User: The target is a PqqD family protein from Bacteroides: MKIKQGFILHRIGDDYIIMQDGSSNVDFSKVISLNQTSAMLWQEIENKEFDTDSVTEALTSRYDVDNESARRDAQKFIDSLDREGIIE
The starting design is an 88-residue minibinder: NNYLIYLIYKYIDKLPPELRELLIEVLEKFEKNKNDPEIQKELEEFGRALLKFAKHKQGRILEEVEDEGGNVVIADEDIFKDYKKKNQ
Where do they meet?

Expert: All structures and binding effects here are computed predictions, with no experimental measurements behind them. The binder's second and third helices cover target I12, I17, M19, F28 and V31. Its strand pairs with the backbone of target V31 and S33, and the following loop runs past target F77 and L41 to Y63.

User: Does F46Y+K57R give the target a stronger partner than the starting design?

Expert: No, an equivalent one is predicted, so the start remains the running best. In the third helix, Y46 trades packing on target F28 and V31 for hydrogen bonds to the Q20 and F28 backbones. R57 preserves the salt bridge to target D15.

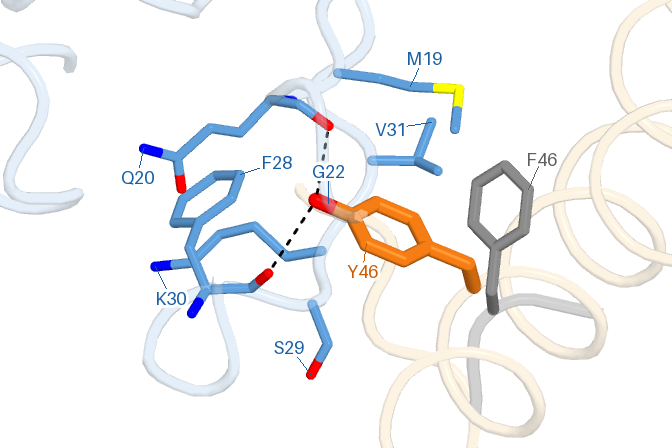
F46Y near target M19, F28 and V31, with the old side chain gray, the new one orange and target residues blue. These views use one predicted model apiece and draw its polar contacts as dashes; the text goes by what most predictions agree on, which may be fewer bonds.

User: Is F46L+K86I an upgrade or a downgrade?

Expert: A predicted upgrade, and both swaps carry forward. The smaller L46 stays on target M19, while binder L50 gains contact with target V31, perhaps because the helix settles better. In the tail, I86 touches fewer residues but retains its backbone bond to target R62. Neither swap can take sole credit.

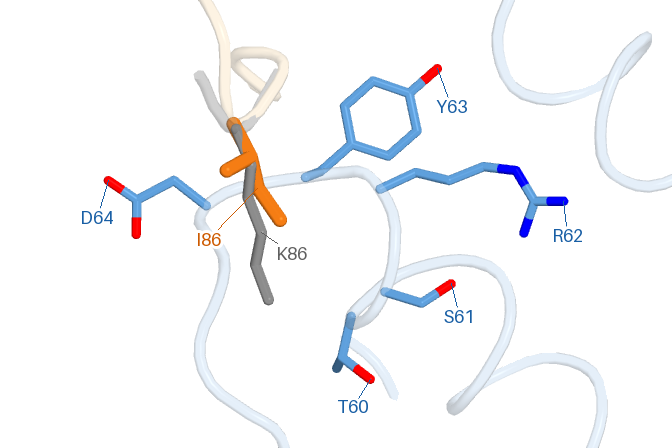
K86I beside target R62, Y63 and D64.

User: Describe how E18R+L22F binds compared with the running best.

Expert: It is predicted to bind far more weakly. In the second helix, E18 lies against target R11 and I12, and L22 against target H10 and M19. Charge repulsion or crowding is plausible, but the variant has no reliable placement to inspect.

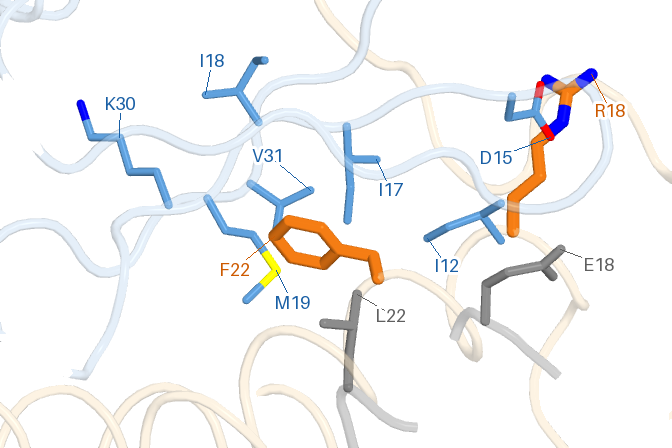
E18R+L22F laid onto the earlier design's pose, near target I12, I17 and M19.

User: Is E42T+N71F worse at binding than the running best?

Expert: Yes, far worse in the prediction, with no dependable binding mode. Helix residue E42 normally hydrogen-bonds to target S29, and strand residue N71 pairs with target V31. Either swap might disturb this stretch.

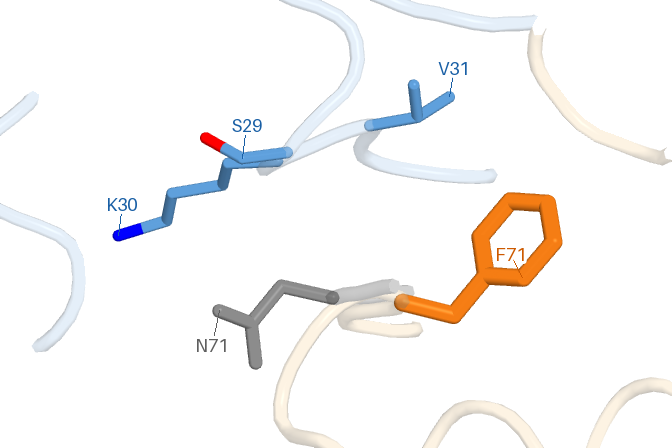
N71F beside target S29, K30 and V31.

User: Is the L22I+A75L variant a stronger binder?

Expert: Yes, it is predicted stronger and becomes the running best. I22 keeps the contacts with target H10 and M19. Just past the strand, L75 retains alanine's backbone bonds and adds packing against target I32, L34, F77, S80 and L81. Filling this largely hydrophobic pocket is the likely gain, though the swaps come together.

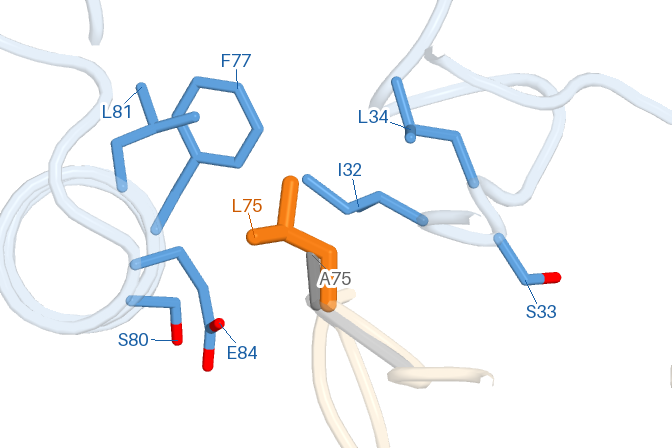
A75L among target I32, L34, F77 and L81.

User: Rate E38Y+E42Q+F80L as positive, negative or null for affinity.

Expert: Positive, by prediction, and all three are kept. In the third helix, Y38 newly reaches target V26, while Q42 removes a negative charge near target D27 and bonds to the F28 backbone. Loop residue L80 keeps phenylalanine's packing partners and adds backbone bonds to target N35 and D73. Any of these could contribute.

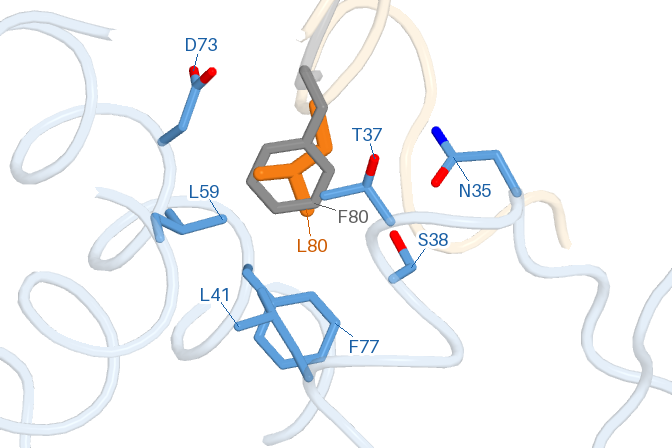
F80L among target N35, L41, D73 and F77.

User: Could you check whether N71G+L75K+L80F gives the target a stronger partner?

Expert: The prediction is a weaker one. The strand slips, with binder V72 and I74 taking over the pairing to target V31. K75 leaves the hydrophobic pocket, and F80 lacks the backbone bonds to target N35 and D73.

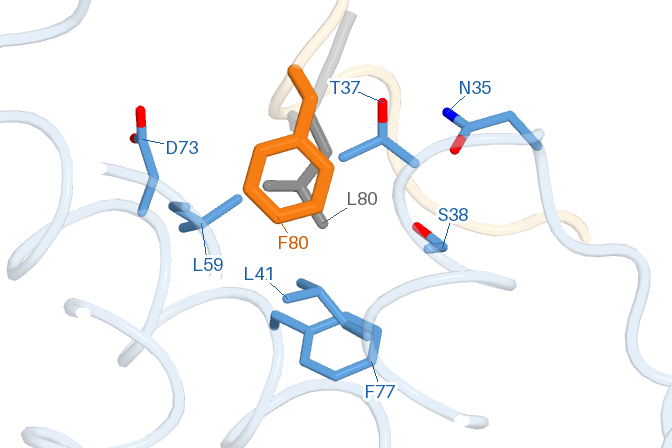
L80F near target N35, L41, D73 and F77.

User: For binding, is A49T+F53N an upgrade or a downgrade?

Expert: A large predicted downgrade, with no convincing docked arrangement. In the running best's third helix, A49 rests on target V31 and F53 covers target I12 and I17. More polar side chains probably suit this greasy surface poorly.

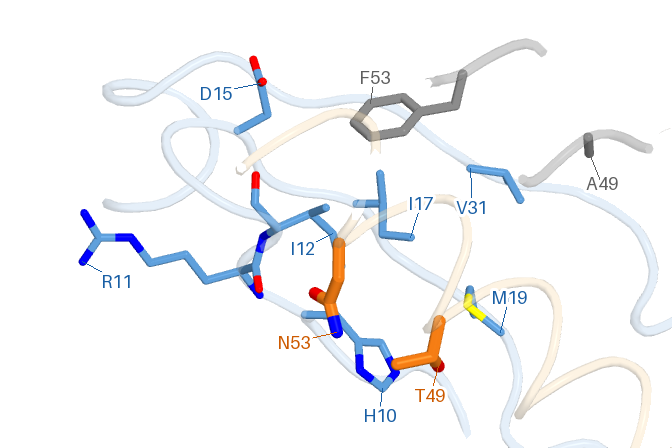
A49T+F53N overlaid on the earlier design's pose, near target I12, I17 and V31.

User: How does K57R+I86K bind compared with the running best?

Expert: About equally in the model, so neither swap is kept. R57 adds a hydrogen bond to target S33, and K86 adds one to the target T60 backbone, along with broader packing. The extra contacts bring no evident benefit.

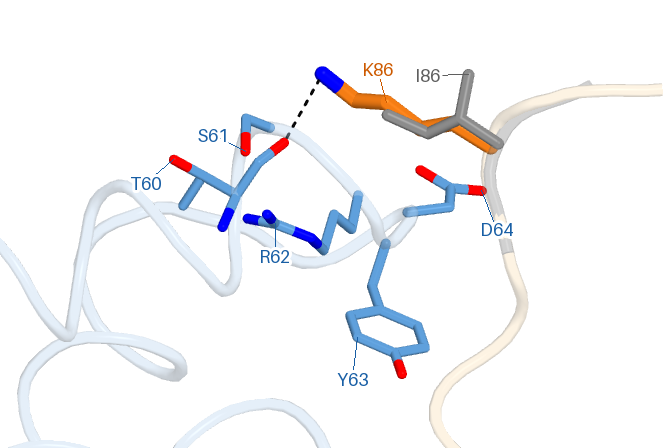
I86K beside target T60, S61 and R62.

User: Is N71E+I79F worse at binding?

Expert: No, they're predicted to be comparable, and the running best stands. E71 preserves the contacts with target K30 and V31. Loop residue F79 stays on target K76 and F77 and exchanges D73 for S80, apparently an even trade.

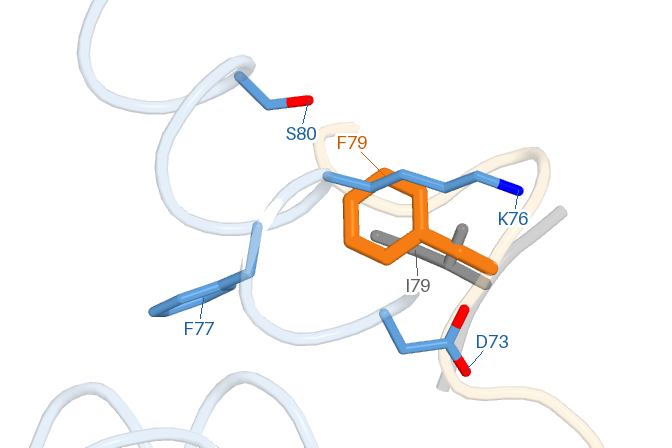
I79F near target D73, K76, F77 and S80.

User: Is L19V+L50F a stronger binder than the running best?

Expert: No, it is predicted weaker. V19 in the second helix still touches target I12, while F50 in the third extends from target V31 to I17 and M19. Binder E18 loses target R11, but the contacts don't clearly explain the decline.

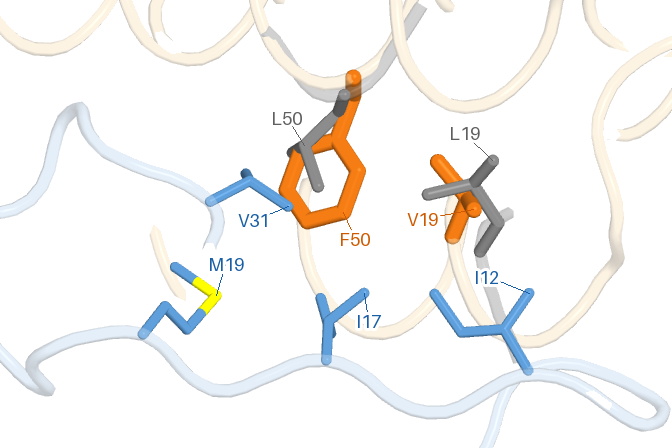
L19V+L50F near target I12, I17, M19 and V31.

User: Rate K29R+V73S+Y83R for affinity.

Expert: Negative, the prediction suggests. Helix residue R29 reaches target F28, and S73 keeps the strand pairing but loses valine's packing. In the tail, R83 gives up tyrosine's contacts with target L59 and Y63 and its hydrogen bond to D73. Those losses may outweigh the gains.

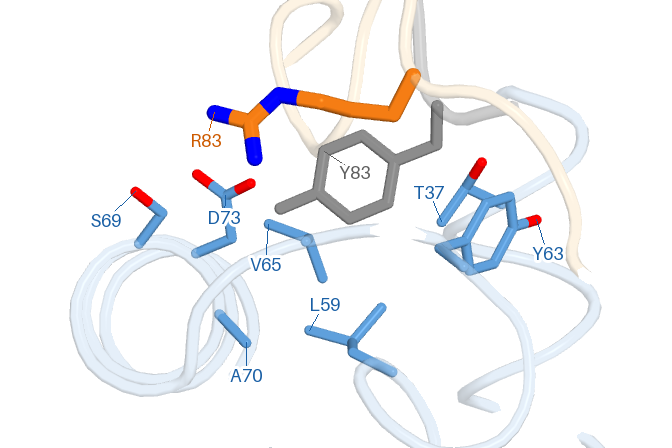
Y83R among target L59, Y63, V65 and D73.

User: Does L75K+L80F give the target a stronger partner?

Expert: No, a far weaker one is predicted. K75 forms a salt bridge with target E84, but loses target F77 and L81 and approaches the target's positive R83. F80 again lacks leucine's backbone bonds. Charge seems ill suited to the pocket, though both swaps may matter.

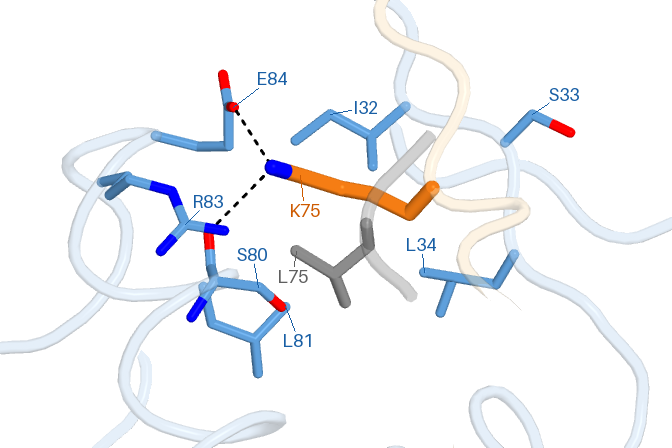
L75K near target L81, R83 and E84.

User: Is Q42T+L75T an upgrade or a downgrade?

Expert: A large downgrade, as computed. T42 bonds to the backbone of target V26 instead of F28. T75 holds on to target S33 but loses all of leucine's packing, probably being too short and polar to fill the pocket.

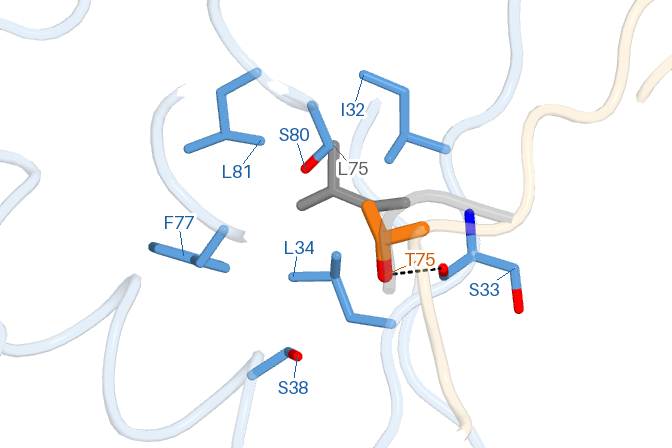
L75T near target S33, L34, F77 and L81.

User: Describe how Q42V+F53D+V72L binds compared with the running best.

Expert: Much more weakly, by prediction, and its placement is uncertain. Valine cannot make Q42's side-chain bond to target F28, and D53 would replace a ring with a negative charge near target D15. Strand residue V72 only grazes target V31, so that swap's role is unclear.

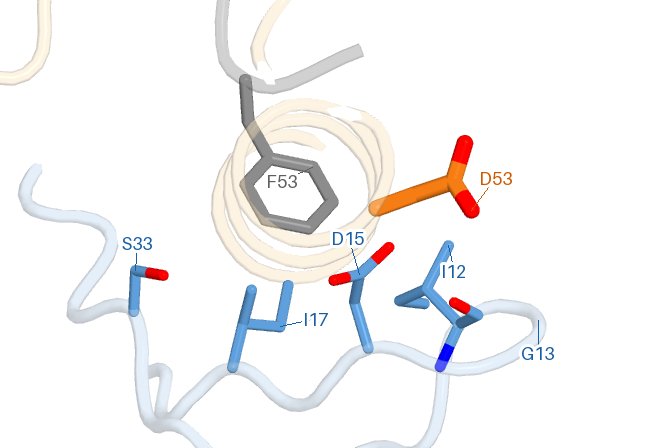
F53D laid onto the earlier design's pose, near target I12, D15 and I17.

User: Is L46Y+L75A worse at binding?

Expert: Yes, it is predicted to be far worse. A75 keeps its backbone pairing with target S33 but vacates the pocket. Y46 bonds to the backbone of target F28, while binder Q42 and L43 lose their hold on that residue. Both sites plausibly suffer.

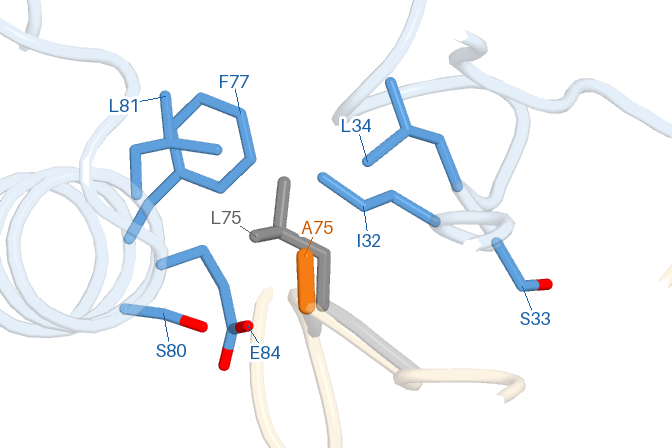
L75A among target I32, L34, F77 and L81.

User: Is Q42M+L43R+L46K+F53H a stronger binder?

Expert: No, it is predicted far weaker, without a trustworthy pose. The original third-helix residues cover target I12, I17, M19 and F28. Bringing two positive charges and a more polar ring to this hydrophobic face probably disrupts it.

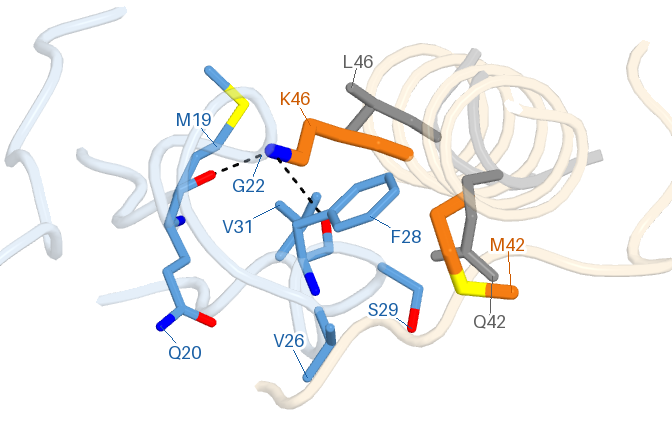
Q42M+L46K near target M19, F28 and S29.

User: Rate N1S+I39M+I79F+I86K as positive, negative or null for affinity.

Expert: Positive, by prediction, making it the running best. Position 1 has no steady target contact either way. In the third helix, M39 rests against target F28, which isoleucine only brushes. F79 reaches target S80, and K86 bonds to the target T60 backbone. Those two swaps each appear in neutral variants, so M39 is a tempting explanation, but nothing isolates it.

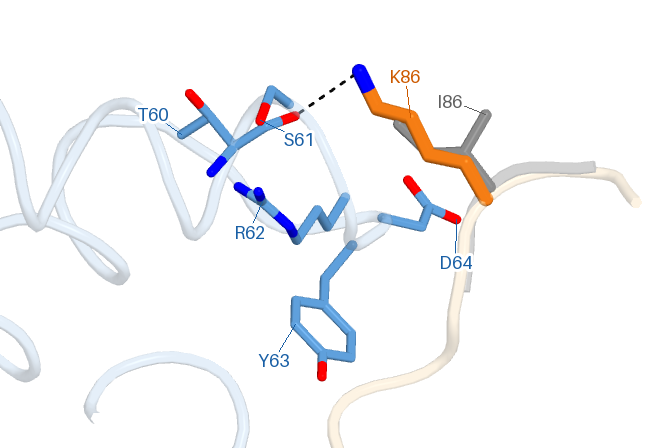
I86K beside target T60, R62 and Y63.

User: Which design is best overall?

Expert: That variant, which is predicted to bind far better than the start. It carries N1S+L22I+E38Y+I39M+E42Q+F46L+A75L+I79F+F80L, with position 86 back to lysine: SNYLIYLIYKYIDKLPPELREILIEVLEKFEKNKNDPYMQKQLEELGRALLKFAKHKQGRILEEVEDEGGNVVILDEDFLKDYKKKNQ

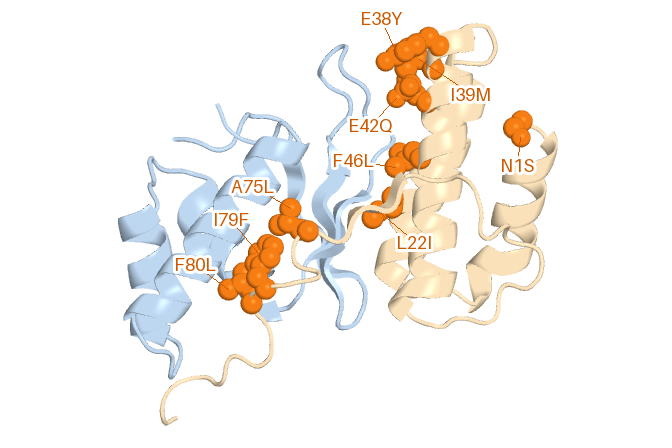
The final complex, with the target pale blue, the binder pale orange and side chains that differ from the start as orange spheres.

User: What does this target want from a binder?

Expert: The predictions favor a strand paired through binder N71 and V73 to target V31 and S33, followed by leucine at 75 in the pocket formed by target I32, L34, F77 and L81. They also favor a hydrophobic helical face, with binder F53 over target I12 and I17, and binder M39, L43 and L46 around target F28. Neutral, hydrogen-bonding Q42 suits the spot beside target D27.

Along the binder's loop, the favored design has D76 bonding to target N35 and S38, L80 against target L41 and F77, and Y83 against target L59 and Y63. Binder positions 57, 79 and 86 appear more forgiving.

The predictions argue against small, polar or charged residues at binder 75, polar replacements for F53, and charges on the hydrophobic face. Extra bulk or extra contacts alone need not help. Since every variant combines swaps, these preferences for individual positions remain inferences.